Researcher: This site poses the problem of covering a largely oily, helical surface while accommodating the charged and polar groups scattered across it. The target is a Crp/Fnr family transcriptional regulator from Microvirga.

Target sequence: MAQVVNASHRSNRLLAALEPEDFAAIEPHLELVELTRGQILYDAGELISHAYFLHNAIISLVNIMEDGSTNEVVTYGREGVAGLLSALVTREAFGRYIVQVAGTASRIAFERLNEVRITCPSLQLLIMRYVEAFIAQMFQTLSCNALHPVEARCCRWILSMHDRVDGDTLPLTHEVLAEMLGVQRSTVSVVARTLQTAGLIQQGRGTITVTDRAGLEGAACECYGKIRRVYQRLLPCTYPQPPPK

Starting minibinder, 72 residues: DESEEEDELIDEIEDLADKVKKSGDIEDYWELIRLLIKLLDLITKNKDPLKKFASKQDIIIEILQAFFQSFS

Co-folded model of the target and the binder:
Amino acid sequence: MAQVVNASHRSNRLLAALEPEDFAAIEPHLELVELTRGQILYDAGELISHAYFLHNAIISLVNIMEDGSTNEVVTYGREGVAGLLSALVTREAFGRYIVQVAGTASRIAFERLNEVRITCPSLQLLIMRYVEAFIAQMFQTLSCNALHPVEARCCRWILSMHDRVDGDTLPLTHEVLAEMLGVQRSTVSVVARTLQTAGLIQQGRGTITVTDRAGLEGAACECYGKIRRVYQRLLPCTYPQPPPK
Amino acid sequence: DESEEEDELIDEIEDLADKVKKSGDIEDYWELIRLLIKLLDLITKNKDPLKKFASKQDIIIEILQAFFQSFS
Repeated sequence: MAQVVNASHRSNRLLAALEPEDFAAIEPHLELVELTRGQILYDAGELISHAYFLHNAIISLVNIMEDGSTNEVVTYGREGVAGLLSALVTREAFGRYIVQVAGTASRIAFERLNEVRITCPSLQLLIMRYVEAFIAQMFQTLSCNALHPVEARCCRWILSMHDRVDGDTLPLTHEVLAEMLGVQRSTVSVVARTLQTAGLIQQGRGTITVTDRAGLEGAACECYGKIRRVYQRLLPCTYPQPPPK
Repeated sequence: DESEEEDELIDEIEDLADKVKKSGDIEDYWELIRLLIKLLDLITKNKDPLKKFASKQDIIIEILQAFFQSFS
């Protein structure tokens, strides 16, 4: 039982990267939880009580404007931890945290995480490197949303999801893509058809399958590669890999 | 205006980044992170974030590269 629970926690790449003594210090405070699609963990301005080290669940941090328009600021998967930065710095949610892909996570109360990180220098260092990569990702995503055409941004987002799921088939609808990219659903429909005609993806019922990963990388904006390199440099062996064929 | 607030924040971030490099002080490190999040918040809540970010992009990237070595 304990060994199986420990293996579940370590499916998160940050937790897996911990030295044994650091993992032993944090493990008693970790709770296995299930996250369901559409679940909202926090809305903007809410106090954050827990951090979520993701396994196979995927969370989007979404900015919601006064007019109701939205865009994704960051995607969290098995490489990351949702709520950590806000909990450590401001205690308030930057935006809405919504579960995009159902799955499990290891959650920890912020006060307990804070106690452990203060006493475990290698955990603190890992957290600092993650925060650096995360901040770089947020600024790069802002630049991408401001400067790059929707087709290239769509490719970047599909690749980002592909890095975080097992297999090539992503549980994505055009509505979700439109929300994450901050565009009309009709725009996404045109882009998705273009990508499918080019042989890069195959659309299904509520799904998108990546059929030519290399072609998709070539169609994406430079921001995909820049974000990937930041994570690989700062957090080697933790960056999500595309699923095996 | 918001442009002046962002410029002053960027200057503060640059000064603090230099201080952290010299001292390695962990409390100054977390303060630097707080200021970066504050800057991001100001930029993303601007009604014209393209204009605001484009005018500051080179400075922000330079700060990140100089401190974190994450973009080199």

Modeller: Every structure and outcome here is computed, not measured. The binder's second helix lays hydrophobic side chains against the target's Val131, Ile135 and Phe139, while its third helix also reaches Phe139 and the acidic Glu132. Each candidate is built on, and compared with, the best design so far, called the template.

Researcher: What happens with tyrosine in place of Leu36, valine in place of Leu40, tryptophan in place of Gln57 and tyrosine in place of Phe68?

Modeller: The candidate ranks far worse, with no reliable binding arrangement. In the template, Leu36 touches the target's Ile135, Leu40 its Phe94, Met138 and Phe139, and Phe68 its Glu132, while Gln57 hydrogen-bonds to its Ser143. Resizing these side chains may spoil the fit, but no single change can be blamed.

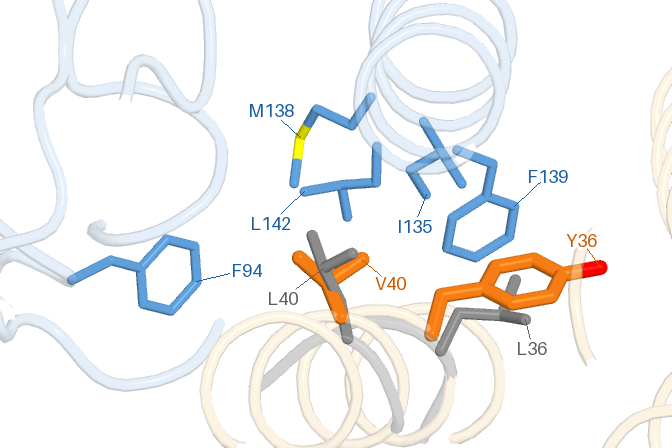
Valine in place of Leu40 and tyrosine in place of Leu36 near the target's Ile135 and Phe139, with old side chains gray, new ones orange and target residues blue. Throughout, dashed lines are the polar contacts of just the one model drawn; the discussion ignores those that don't recur across predictions.

Researcher: What about histidine in place of Asp41, leucine in place of Ile61, histidine in place of Gln65 and arginine in place of Phe68?

Modeller: Together they are predicted to be advantageous, and this becomes the template. The binder shifts, with His41 still against the target's Phe94. On the third helix, two previously unengaged positions join in: Leu61 meets the target's Ile135 and Ala136, and His65 makes a backbone hydrogen bond with its Glu132. Arg68 forms a salt bridge with that glutamate, which phenylalanine only touches, and lies against the target's Met128 and like-charged Arg129. Charge pairing may help, though the changes are not separated.

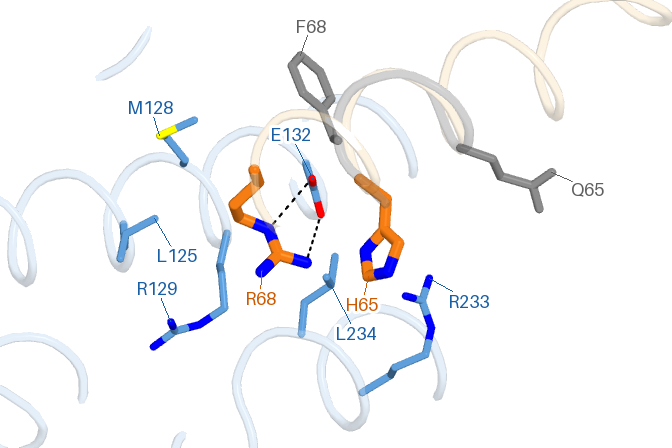
Arginine in place of Phe68 and histidine in place of Gln65 near the target's Arg129 and Glu132, with the old binder overlaid on the new pose.

Researcher: And lysine in place of Arg68?

Modeller: The modelled interaction gets weaker. Lysine keeps the salt bridge to the target's Glu132 and stays near its Met128 and Arg129, but rests against Leu125 instead of the glutamate. Charge alone seems insufficient; arginine's broad, flat tip may fit better.

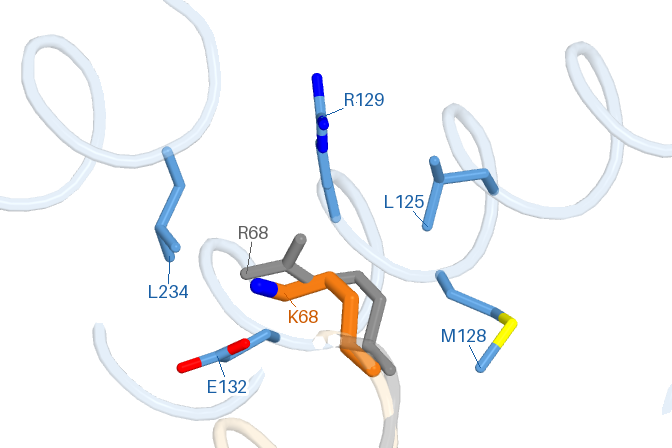
Lysine in place of Arg68, beside the target's Leu125, Arg129 and Glu132.

Researcher: How does alanine in place of Leu36, on the second helix, fare?

Modeller: It underperforms in silico. Leucine now leans on the target's Phe139, whereas alanine only grazes its Ile135, and the binder's Phe53 also loses Phe139. A methyl group is probably too short to cover this patch.

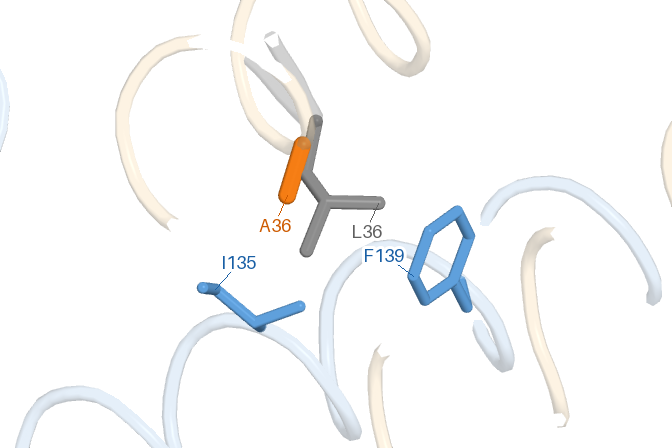
Alanine in place of Leu36, beside the target's Ile135 and Phe139.

Researcher: Suppose the binder has leucine in place of Ile26, glycine in place of Leu40, asparagine in place of Leu64 and leucine in place of Phe67?

Modeller: That is predicted to be severely damaging, leaving no dependable placement. In the template, Ile26 and Leu64 only brush the target, but Leu40 covers its Met138, Phe139 and Leu142, and Phe67 its Met128. Glycine removes a side chain and tends to loosen helices, one plausible cause among several.

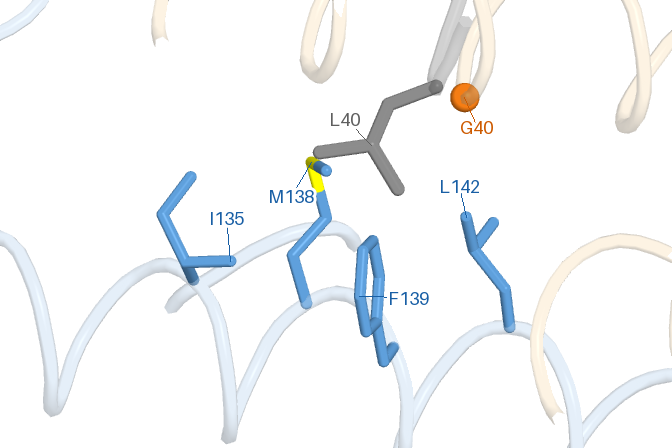
Glycine in place of Leu40, near the target's Met138, Phe139 and Leu142.

Researcher: What does leucine in place of Trp30 do?

Modeller: It ranks worse. Tryptophan reaches from the second helix to the target's Leu88 and Val131; leucine meets Val89 instead. Contacts gained elsewhere apparently cannot make up for the large ring.

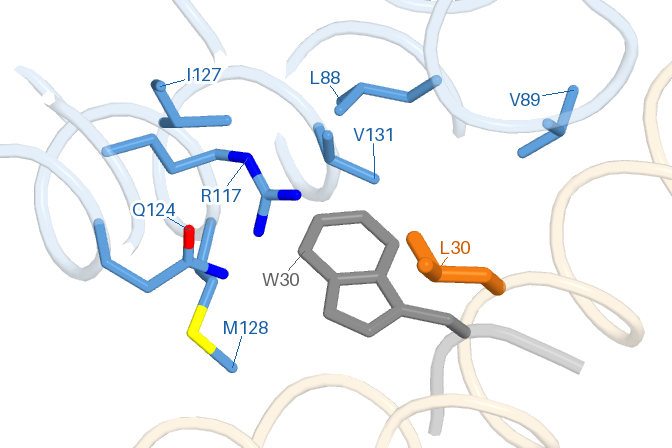
Leucine in place of Trp30, near the target's Leu88, Val89 and Val131.

Researcher: And lysine in place of Ile33, a helical turn along?

Modeller: It is predicted to diminish binding sharply, and no trustworthy complex emerges. Isoleucine sits against the target's Val89 and Val131, where a charge would probably lose water without finding a partner.

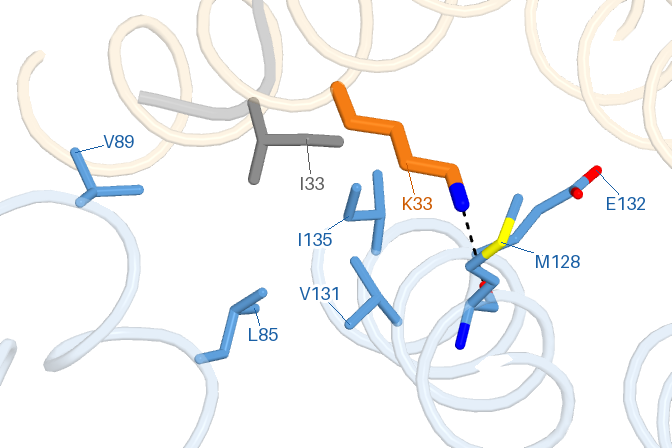
Lysine in place of Ile33, near the target's Val89 and Val131.

Researcher: How about leucine in place of Arg34, asparagine in place of Leu40, glycine in place of His65 and lysine in place of Arg68?

Modeller: This candidate ranks far worse and cannot be placed with confidence. The template's Arg34 touches the target's Val89, Leu40 covers the patch around its Phe139, and His65 and Arg68 engage its Glu132. Lysine at 68 already underperforms alone; a polar amide at 40 and a flexible glycine may add to the cost.

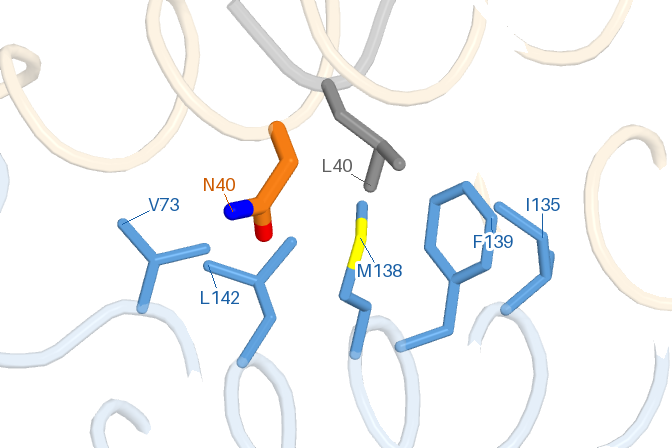
Asparagine in place of Leu40, near the target's Met138, Phe139 and Leu142.

Researcher: What of glutamine in place of Lys45, late in the second helix?

Modeller: The modelled interaction gets stronger, and the change joins the template. Lysine scarcely reaches the target's Met65, while glutamine hydrogen-bonds to its Asn63, on a strand. Amides can both donate and accept hydrogen bonds, which may suit this pairing. The binder's Tyr29 also gains a hydrogen bond to the target's Glu132.

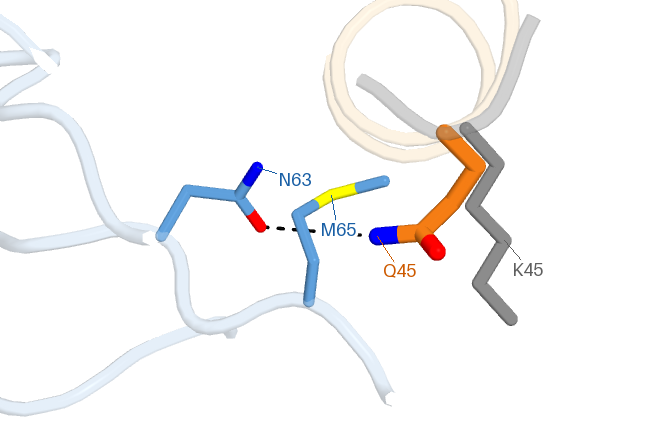
Glutamine in place of Lys45, beside the target's Asn63 and Met65.

Researcher: And glutamate in place of Ile37, midway along that helix?

Modeller: It is predicted to boost binding and is carried forward. Glutamate keeps isoleucine's contacts with the target's Leu85, Val89 and Phe94 and adds a hydrogen bond to its Ser86. Its carbon stem seems to preserve packing while its tip finds a polar partner. Elsewhere, the binder's His65 gains a hydrogen bond to the target's Glu132, while Thr44 loses its backbone bond with the target's Asn63.

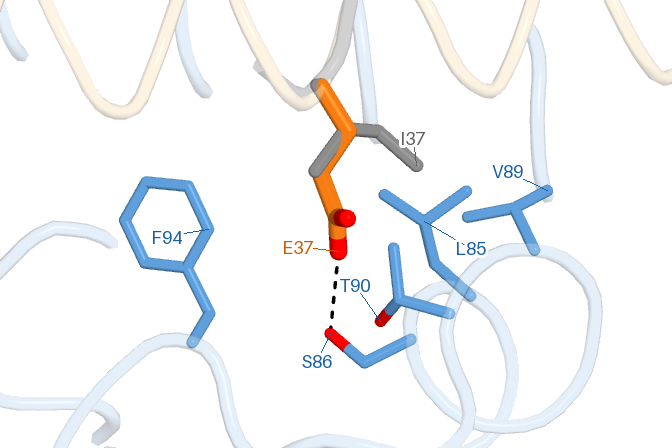
Glutamate in place of Ile37, among the target's Leu85, Ser86, Val89 and Phe94.

Researcher: What happens with valine in place of Gln45?

Modeller: It underperforms badly in silico. Glutamine has no persistent target contact in this template, and valine merely skims the target's Met65, so local contacts do not explain the drop. Farther away, the binder's Tyr29 loses its hold on the target's Glu132. Valine's low helix propensity might contribute.

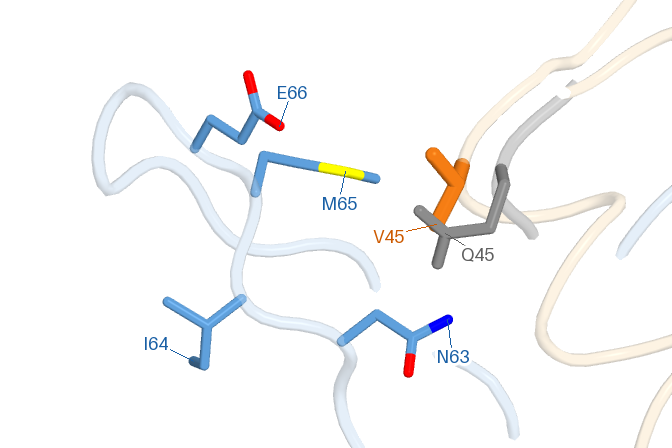
Valine in place of Gln45, near the target's Asn63 and Met65.

Researcher: How does glutamate in place of Ile33 fare?

Modeller: It ranks far worse, without a credible docking position. Both charges tested here now underperform, suggesting that the target's Val89 and Val131 need the nonpolar neighbour that isoleucine provides.

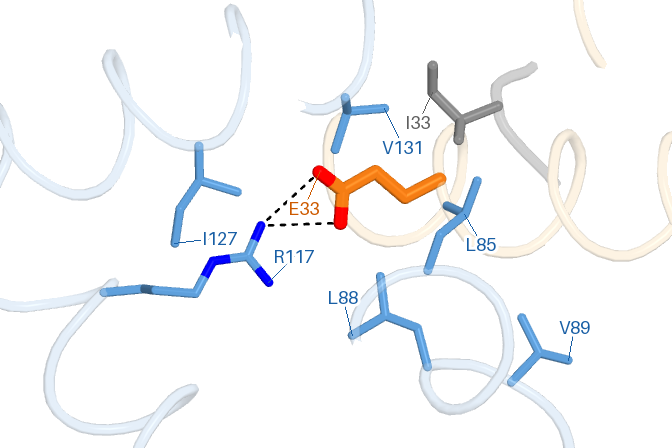
Glutamate in place of Ile33, near the target's Leu88, Val89 and Val131.

Researcher: What about leucine in place of Tyr29, methionine in place of Leu36, valine in place of Leu40 and glutamate in place of Gln57?

Modeller: The set is predicted to be very damaging, and the binder's placement becomes uncertain. Tyr29 hydrogen-bonds to the target's Glu132 and Met128 backbone, which leucine's side chain cannot do. The other three original residues all touch the target's Phe139. Disturbing either region could be responsible.

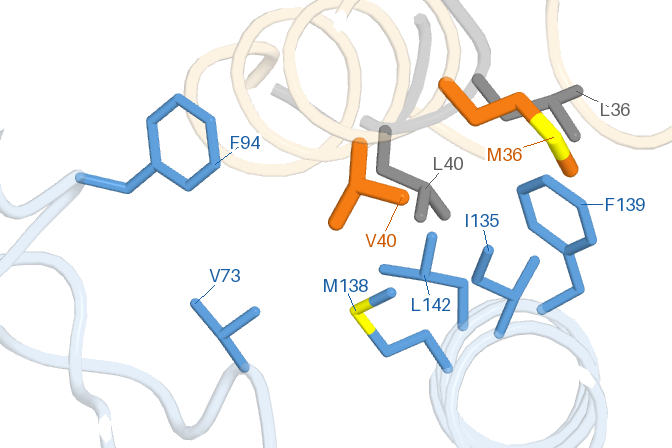
Valine in place of Leu40 and methionine in place of Leu36, near the target's Ile135 and Phe139.

Researcher: And phenylalanine in place of Ile26, early in the second helix?

Modeller: It is predicted to be tolerated, ranking about level, so the template stays. Isoleucine touches the target's Gln124 and Met128; phenylalanine keeps only Met128. This position seems to have room for either shape.

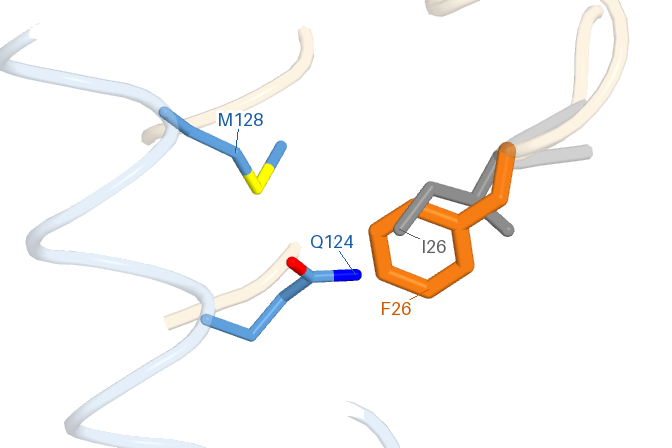
Phenylalanine in place of Ile26, beside the target's Gln124 and Met128.

Researcher: Suppose the third helix has alanine in place of Leu61, alanine in place of Glu62, asparagine in place of Leu64 and glutamate in place of Phe67?

Modeller: The modelled interaction gets much weaker, with no convincing bound arrangement. In the template, Leu61, Leu64 and Phe67 rest on the target's Ala136, Glu132 and Met128 respectively, and Glu62 forms a salt bridge with its Arg233. Losing hydrophobic surface and a charge pair probably matters, though their shares are unknown.

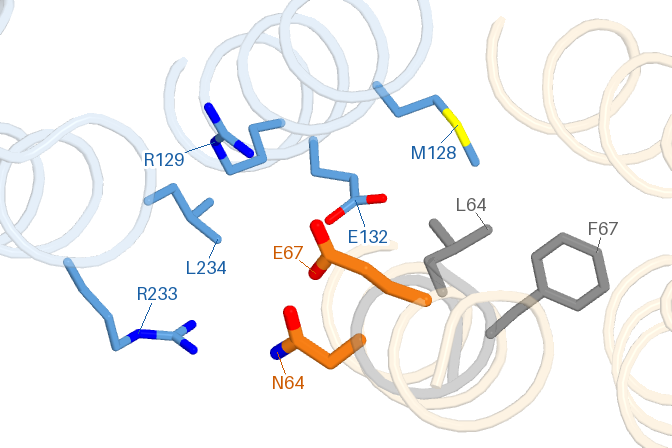
Glutamate in place of Phe67 and asparagine in place of Leu64 near the target's Met128 and Glu132, with the candidate overlaid on the template's pose.

Researcher: What does leucine in place of Phe53, on the same helix, do?

Modeller: It ranks far worse. Both side chains touch the target's Phe139, so that contact alone is no explanation. Packing between aromatic rings may matter, as may the distant loss of the bond from the binder's Tyr29 to the target's Glu132.

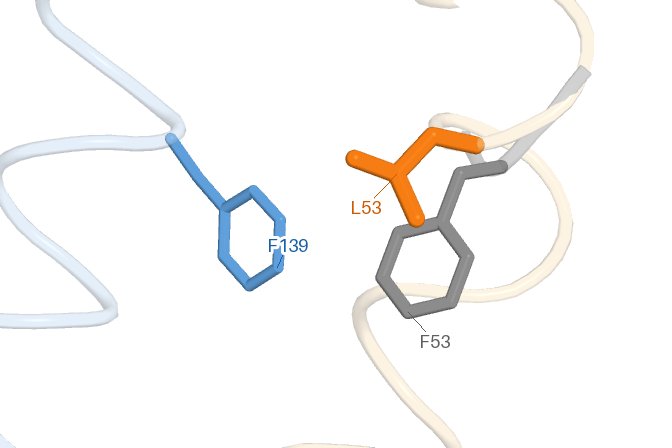
Leucine in place of Phe53, beside the target's Phe139.

Researcher: And lysine in place of Gln57?

Modeller: Predicted binding is essentially unchanged, and the template keeps glutamine. Either residue lies against the target's Phe139, probably through the carbon stem they share.

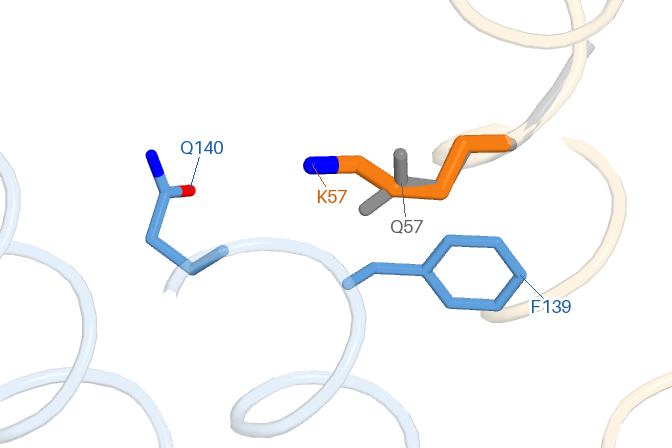
Lysine in place of Gln57, beside the target's Phe139 and Gln140.

Researcher: Which design is best overall?

Modeller: The one carrying Glu37, His41, Gln45, Leu61, His65 and Arg68. It ranks far better than the start, with a confidently predicted interface.

Its sequence: DESEEEDELIDEIEDLADKVKKSGDIEDYWELIRLLEKLLHLITQNKDPLKKFASKQDIILEILHAFRQSFS

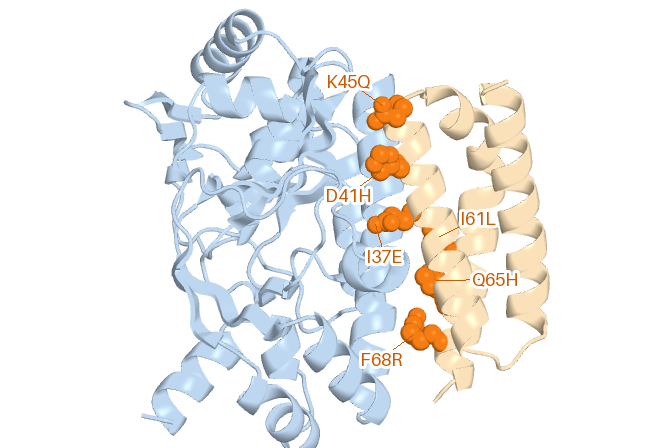
The whole final complex, with the target pale blue, the binder pale orange and side chains that differ from the start as orange spheres.

Researcher: What does this target want from a binder?

Modeller: The predictions favor a hydrophobic centre: bulky Trp30 and nonpolar Ile33 against the target's Val131, with Leu36 and aromatic Phe53 against its Phe139. Leu40 probably belongs here too, though it is never changed alone.

Around that centre, they favor matched polar groups: Glu37 for the target's Ser86, and Tyr29, His65 and Arg68 for its Glu132, with arginine preferred over lysine. Glutamine is favored at binder position 45 despite lacking a lasting contact, while 26 and 57 allow some variation. They disfavor charge at 33, valine at 45, and smaller side chains at 30, 36 or 53.